# Fitting an antibody to a winged helix-turn-helix domain

A loop histidine, directly after another histidine that ends a helix, marks this site on a winged helix-turn-helix domain-containing protein from Gammaproteobacteria. The binder is an antibody Fv.

Target: MTEPLPTSAKAQRERLFAYLLAHHQINTADCRSKLDILHPPARVLELRRQGHRIYTHWETIDTGKAKHRIGRYVLFSEGGE

Starting antibody: VH: QVQLVQSGAEVKKPGSSVKVSCKASGYDARKSVWHWVRQAPGQGLEWIGYILFIIRLTEYNQNFKDKATITADESTNTAYMELSSLRSEDTAFYFCARFTTESRYWGQGTTVTVSS VL: DIQLTQSPSSLSASVGDRVTMSCKSSQSLSLVNKFLTPLAWYQQKPGKAPKLLIYWASNLQSGVPSRFSGSGSGTDFTLTISSLQPEDIATYYCHQYSGKYTFGGGTKLEIK

Structure prediction before any mutation:
Amino acid sequence: MTEPLPTSAKAQRERLFAYLLAHHQINTADCRSKLDILHPPARVLELRRQGHRIYTHWETIDTGKAKHRIGRYVLFSEGGE
Amino acid sequence: QVQLVQSGAEVKKPGSSVKVSCKASGYDARKSVWHWVRQAPGQGLEWIGYILFIIRLTEYNQNFKDKATITADESTNTAYMELSSLRSEDTAFYFCARFTTESRYWGQGTTVTVSS
Amino acid sequence: DIQLTQSPSSLSASVGDRVTMSCKSSQSLSLVNKFLTPLAWYQQKPGKAPKLLIYWASNLQSGVPSRFSGSGSGTDFTLTISSLQPEDIATYYCHQYSGKYTFGGGTKLEIK
Repeated sequence: MTEPLPTSAKAQRERLFAYLLAHHQINTADCRSKLDILHPPARVLELRRQGHRIYTHWETIDTGKAKHRIGRYVLFSEGGE
Repeated sequence: QVQLVQSGAEVKKPGSSVKVSCKASGYDARKSVWHWVRQAPGQGLEWIGYILFIIRLTEYNQNFKDKATITADESTNTAYMELSSLRSEDTAFYFCARFTTESRYWGQGTTVTVSS
Repeated sequence: DIQLTQSPSSLSASVGDRVTMSCKSSQSLSLVNKFLTPLAWYQQKPGKAPKLLIYWASNLQSGVPSRFSGSGSGTDFTLTISSLQPEDIATYYCHQYSGKYTFGGGTKLEIK
């Protein structure tokens, strides 16, 4: 029951936007692991250009060995006039 | 204008199954999250689960994980919810709904009655 | 698993009264702990689908009368009707959408 995920930027944006509609937020690690998006900030920028209001919150992840700064994206409202 | 039209009322016996449909018009279903919600007589609202059409992603309330199956047919812009192994406590009014961040669109509801 | 507890379960008031009702969450609802609160309020009349009144805890949905307002954050939320009208007879539900979706048990509002 596993289909390959398309790799185009358009396909990645569609997956990201659909996920944000359902879950309202996602961090960059989950963009990679759940949606197969290697460069989430680029896809988010493109979605913002389409008129969607997406906020970035920076969070610190402590892996026990180091602290890492990771983005969390929150969909406040969709554009689409 | 977005409209969600559900299939008609169902009367079922315990142990059987039912499949409720929800056809959308006036909107691109791929850009929406489709939810199913039920309401037993005199009771509150209970979320069952959703499907994202574009990637066929489903999520379920844990209480419905082995009871409900949500599917979709993109070519007909229709979502389906199937309930299996029906019991009398499954008697309820079932809504499909399209949620966005700022909008909630609801179907007219479908009554499912389970009686011995 | 987030539970929403609404109180009172029923409420009776007169036209023109200020009406308040409560929704309490078992866990804080703030996304990223401060900016957005994924809590909605619905009005439902018998035999009808719920109607969205308030989203993001305090944002009034388009077309909803300004006498409705939402407030609160974290775990404690309030829906207020500033001057009750006869058409406001309904059951009101809170709803959280910060992951899994949960509805409160409802507050039934009646006019004396």

All structures are computed, and every effect comes from a prediction model's interface score rather than from measurement. Antibody numbering runs sequentially along each chain. Each variant is compared with the reference, the best design so far, which is initially the starting antibody.

## Light-chain F to S at position 35 and L to A at position 36

What do smaller side chains do in CDR-L1?

They leave the score essentially level, and the reference stands. Light-chain F35 rests against target Y55, and light-chain L36 against target F76. Serine makes no lasting contact, while alanine only grazes target V74 and F76. This hydrophobic packing seems to contribute little.

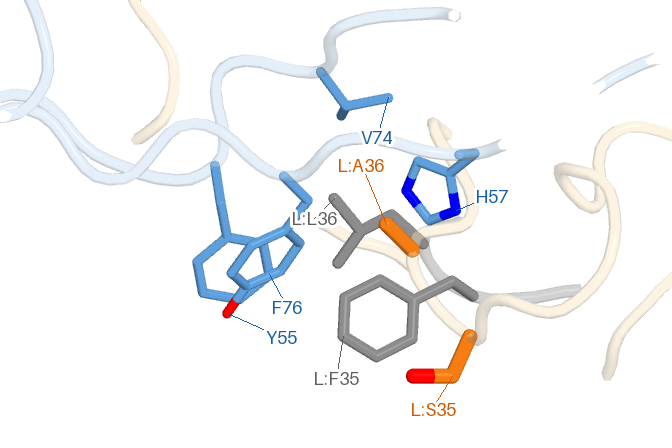
Light-chain F to S at position 35 and L to A at position 36 near target Y55 and F76, with old side chains gray, new ones orange and target residues blue. Only one of the repeated predictions is pictured each time, with dashes for its possible hydrogen bonds; the text counts only contacts that most of the models share.

## Light-chain V to L at position 32

How does a longer side chain fare in CDR-L1?

Predicted binding hardly moves, so valine stays. Valine meets target H57, and leucine also reaches Y55 and V74 on the target's strands. The contacts do not explain why wider coverage earns nothing.

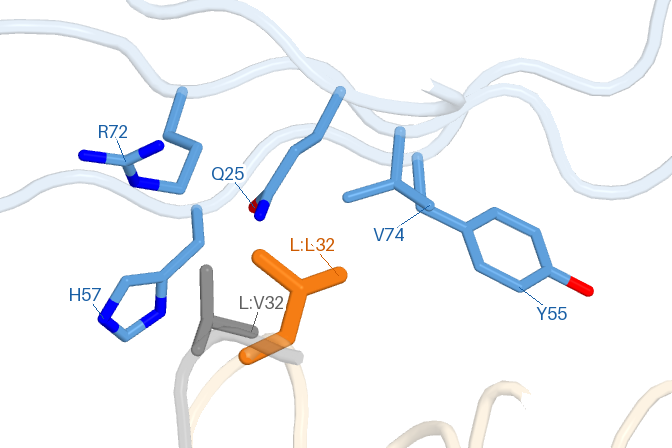
Light-chain V to L at position 32, with target Y55, H57 and V74.

## Heavy-chain Y to W at position 50 and light-chain Y to Q at position 97

What follows from replacing these tyrosines?

The variant is inferior by the score and is dropped. In the reference, heavy-chain Y50 in CDR-H2 covers target A22 and hydrogen-bonds to H23, while light-chain Y97 in CDR-L3 lies against target H24. The variant cannot be placed reliably. Tryptophan may crowd the helix end, or glutamine may cover H24 poorly.

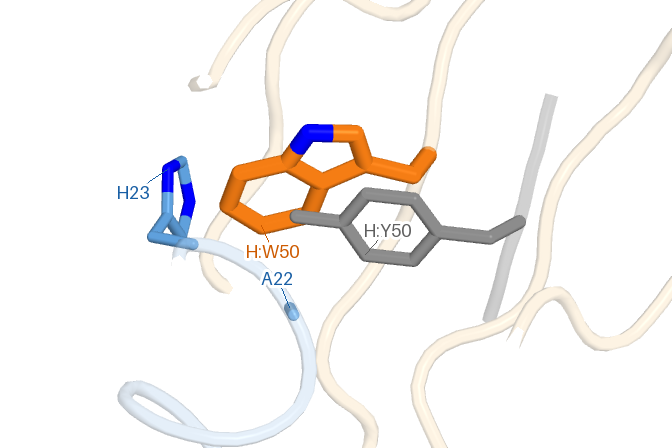
Heavy-chain Y to W at position 50, with target A22 and H23.

## Heavy-chain V to Y at position 33 and T to K at position 101

How do larger residues suit CDR-H1 and CDR-H3?

They are predicted to diminish binding sharply, and neither is kept. Heavy-chain V33 fits against target L21 and A22. Heavy-chain T101 lies along target L75, F76 and S77 and hydrogen-bonds to E78. The variant's placement is uncertain, and either replacement could be too bulky.

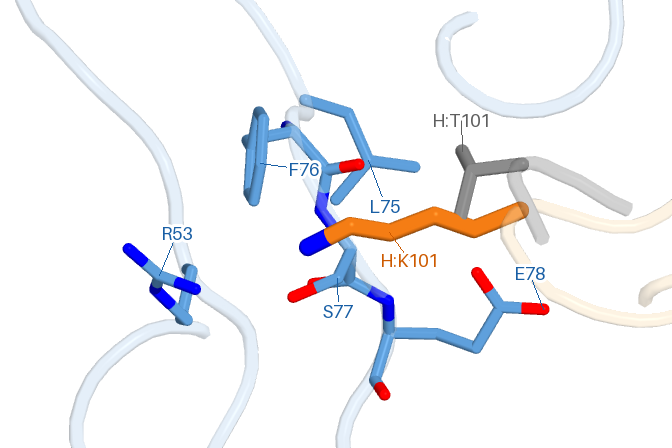
Heavy-chain T to K at position 101, overlaid on the reference pose, with target L75, F76, S77 and E78.

## Heavy-chain I to L at position 55 and S to Y at position 103

What comes of a shifted branch and an added ring?

The pair is predicted to boost binding and becomes the reference. In CDR-H2, isoleucine touches only target R15, whereas leucine extends to Y19 and L35. In CDR-H3, tyrosine brushes target E78 and E81, where serine had no stable contact. Leucine's broader hydrophobic fit is a plausible cause, though the mutations arrive together.

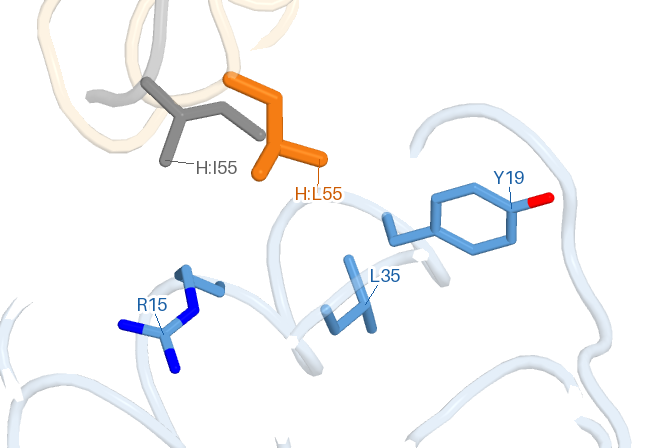
Heavy-chain I to L at position 55, with target R15, Y19 and L35.

## Heavy-chain I to R at position 54 and T to D at position 101

What happens when both positions gain a charge?

The variant is far inferior by the score and is discarded, with no trustworthy pose. Heavy-chain I54 had rested against target E14, and heavy-chain T101 had hydrogen-bonded to the target F76 backbone. Aspartate lacks threonine's methyl group and might be repelled by target E78, but arginine could share the blame.

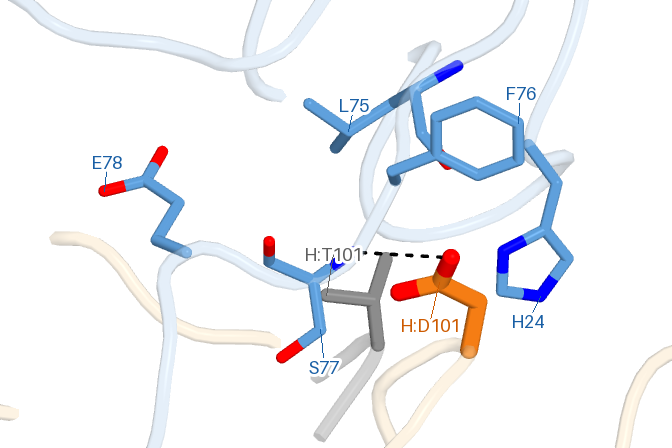
Heavy-chain T to D at position 101, with target F76, S77 and E78.

## Heavy-chain K to L at position 31

What does removing this CDR-H1 charge do?

It is predicted to boost binding, and leucine is carried forward. Lysine forms a salt bridge with target E14 but sits near the positive K10. Leucine keeps the E14 packing without that repulsion. Heavy-chain R98 also gains a salt bridge to target E81, although heavy-chain R30 now approaches K10, so charge relief may be only part of the explanation.

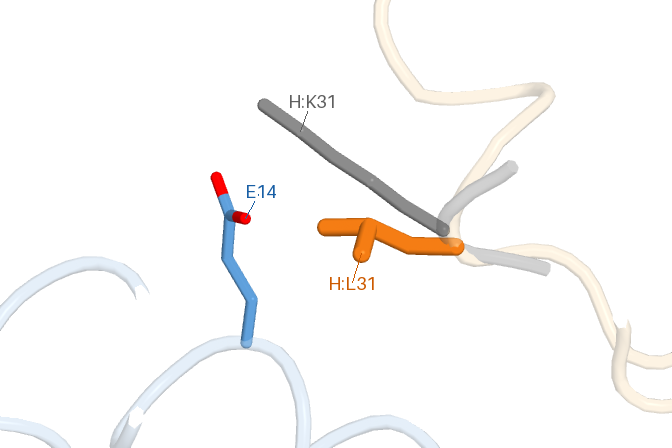
Heavy-chain K to L at position 31, with target E14.

## Heavy-chain E to W at position 102 and light-chain Y to K at position 97

How do these changes to the third CDRs fare?

They are predicted to diminish binding, so the reference holds. Lysine preserves tyrosine's packing and backbone hydrogen bond with target H24. Tryptophan removes a negative charge near target E78 but only skims S77, which glutamate lay against. Hydrogen bonds from heavy-chain T100 and T101 to E78 vanish, as does the salt bridge to E81, suggesting that the ring disturbs CDR-H3.

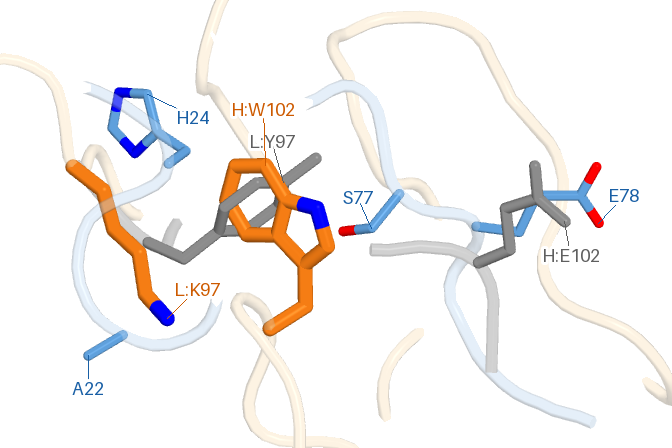
Light-chain Y to K at position 97 and heavy-chain E to W at position 102, with target H24, S77 and E78.

## Heavy-chain L to T at position 55

What does a small polar residue do here?

Alone, it is predicted to diminish binding greatly, and leucine remains. Threonine loses leucine's hold on target R15, Y19 and L35, and light-chain F35 leaves target H57. Taken with the isoleucine result, this suggests that the patch rewards hydrophobic reach.

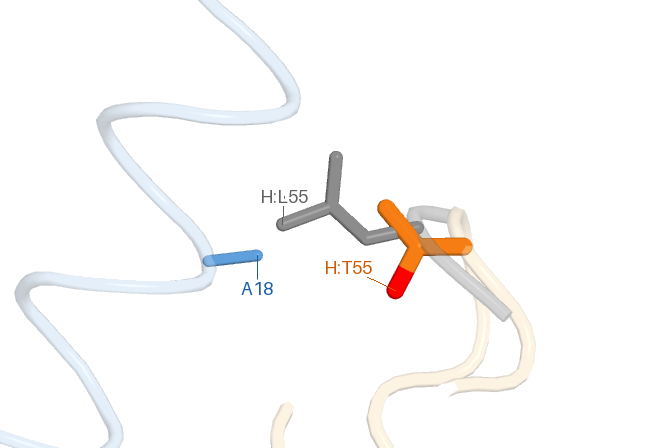
Heavy-chain L to T at position 55, with the reference overlaid on the variant's pose near target A18.

## Heavy-chain Y to F at position 50 and R to N at position 98

What is the effect of removing a hydroxyl and a charge?

By the score, the variant is much inferior, and it is set aside. No dependable pose emerges. Phenylalanine cannot make tyrosine's hydrogen bond to target H23, and asparagine cannot make arginine's salt bridge to target E81. Either loss could matter.

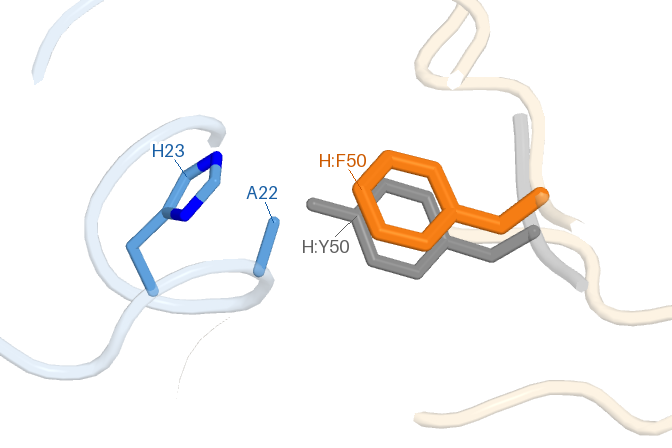
Heavy-chain Y to F at position 50, with target A22 and H23.

## Heavy-chain V to M at position 33 and light-chain W to I at position 56

How does the interface respond to different hydrophobic shapes?

The pair is predicted to diminish binding severely and is not retained. Methionine still meets target L21 and A22, but the antibody docks differently. Isoleucine, in CDR-L2, loses tryptophan's packing against target H24 and F76 and its hydrogen bond to the F76 backbone. That loss is a likely cause, though not an isolated one.

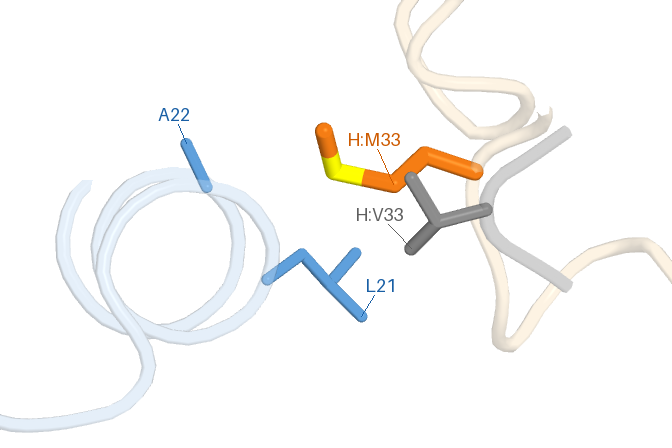
Heavy-chain V to M at position 33, with the reference overlaid on the variant's pose near target L21 and A22.

## Heavy-chain L to N at position 57 and light-chain F to L at position 35

What changes with asparagine in CDR-H2 and leucine in CDR-L1?

The score is about even, and the reference stays. Asparagine only grazes target H23, which leucine covered. Light-chain L35 gives up target Y55 and just brushes H57, while light-chain Y101 loses its hydrogen bond to target H24. These contacts appear dispensable here.

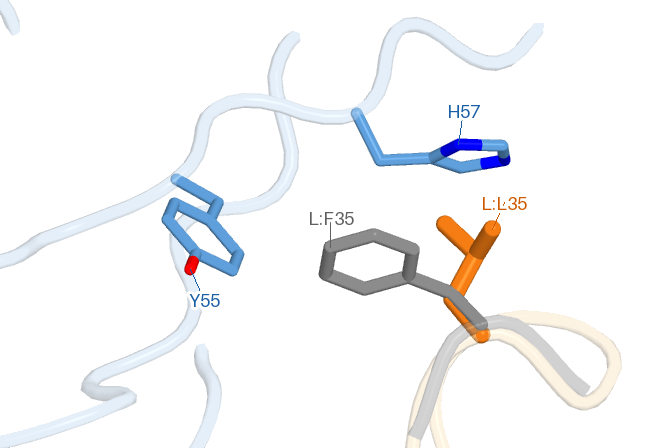
Light-chain F to L at position 35, with target Y55 and H57.

## Heavy-chain Y to D at position 50 and Y to W at position 103

What do an acid and a larger ring do in these places?

The variant proves far inferior by the score and is abandoned, its pose unresolved. Heavy-chain Y103 had only skimmed target E78, whereas heavy-chain Y50 had covered target A22 and bonded to H23. Every replacement of Y50 accompanies a decline, which points to that tyrosine, although none is tested alone.

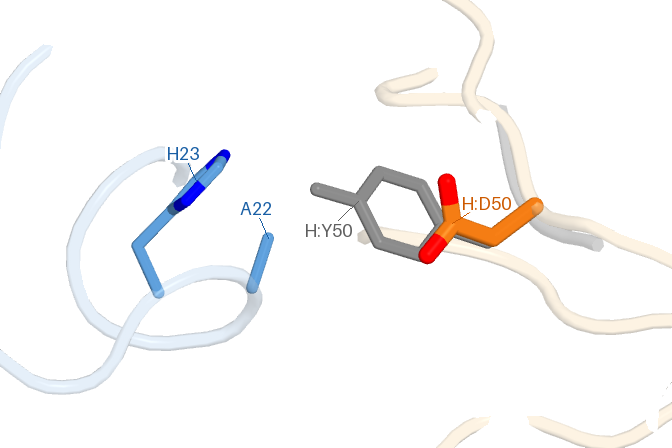
Heavy-chain Y to D at position 50, overlaid on the reference pose, with target A22 and H23.

## Heavy-chain L to E at position 57 and E to Q at position 102

What results from moving a negative charge between loops?

This variant is superior by the score and becomes the reference. Glutamate keeps leucine's packing against target H23 and adds a hydrogen bond. Glutamine gives up contact with target S77 but removes the like charge beside E78 and bonds to its backbone, without tryptophan's bulk. Either mutation may supply the gain.

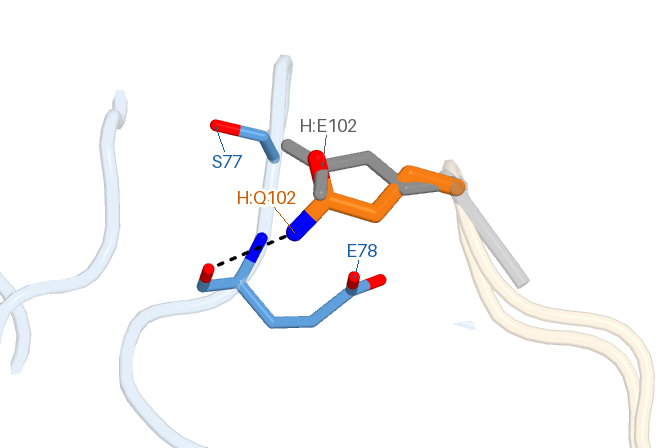
Heavy-chain E to Q at position 102, with target S77 and E78.

## Heavy-chain I to R at position 54 and light-chain N to D at position 59

How does arginine fare with this different partner?

The combination is predicted to diminish binding and is dropped. Arginine trades isoleucine's contact with target R15 for A18 and forms a salt bridge to E14, but heavy-chain R30 loses its own bridge to E14, so the new one may merely replace it. Aspartate loses asparagine's faint touch on target F76, and light-chain Y101 again loses its bond to target H24.

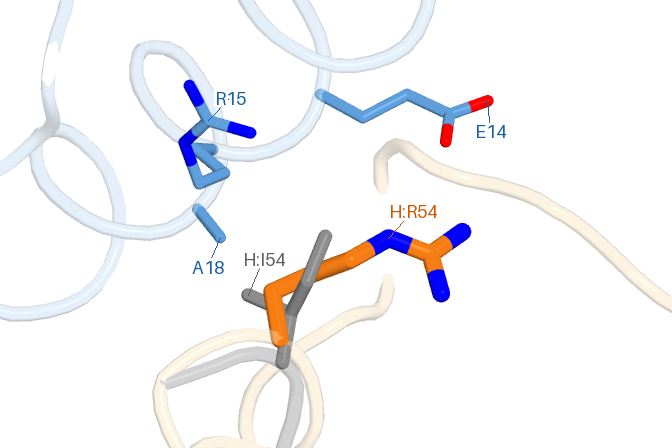
Heavy-chain I to R at position 54, with target E14, R15 and A18.

## The resulting antibody

The best design carries heavy-chain L31, L55, E57, Q102 and Y103, with the light chain unchanged. It is far superior to the start by the score, and its interface is predicted with moderate confidence.

Final antibody: VH: QVQLVQSGAEVKKPGSSVKVSCKASGYDARLSVWHWVRQAPGQGLEWIGYILFILRETEYNQNFKDKATITADESTNTAYMELSSLRSEDTAFYFCARFTTQYRYWGQGTTVTVSS VL: DIQLTQSPSSLSASVGDRVTMSCKSSQSLSLVNKFLTPLAWYQQKPGKAPKLLIYWASNLQSGVPSRFSGSGSGTDFTLTISSLQPEDIATYYCHQYSGKYTFGGGTKLEIK

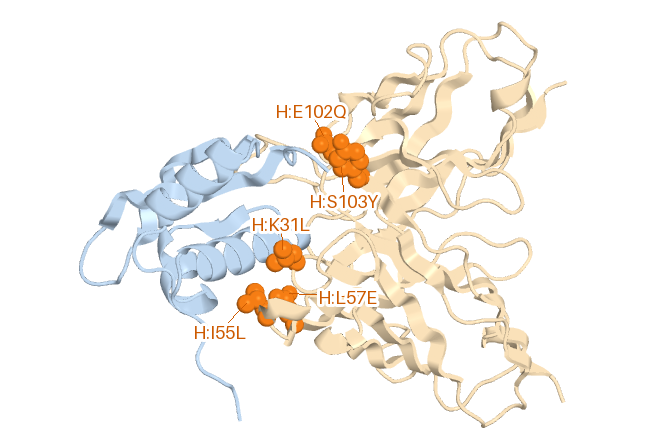
The final complex, with the target pale blue, the antibody pale orange and side chains that differ from the start as orange spheres.

## What does this target want from a binder?

Along the target's helix, the predictions favor leucine at heavy-chain 55, reaching R15, Y19 and L35, and leucine over lysine at heavy-chain 31, beside E14. These have the clearest support.

Paired mutations suggest keeping compact heavy-chain V33 against target L21 and A22, heavy-chain Y50 over A22, and light-chain W56 against target H24 and F76. Around target E78, they favor small, neutral hydrogen bonders, namely heavy-chain T101 and Q102. Heavy-chain E57 appears to suit target H23.

The predictions argue against shortening heavy-chain 55 and, less directly, against charge at heavy-chain 54 or 101 and bulk at heavy-chain 102. Changing CDR-L1 packing around target Y55 and H57 makes little predicted difference.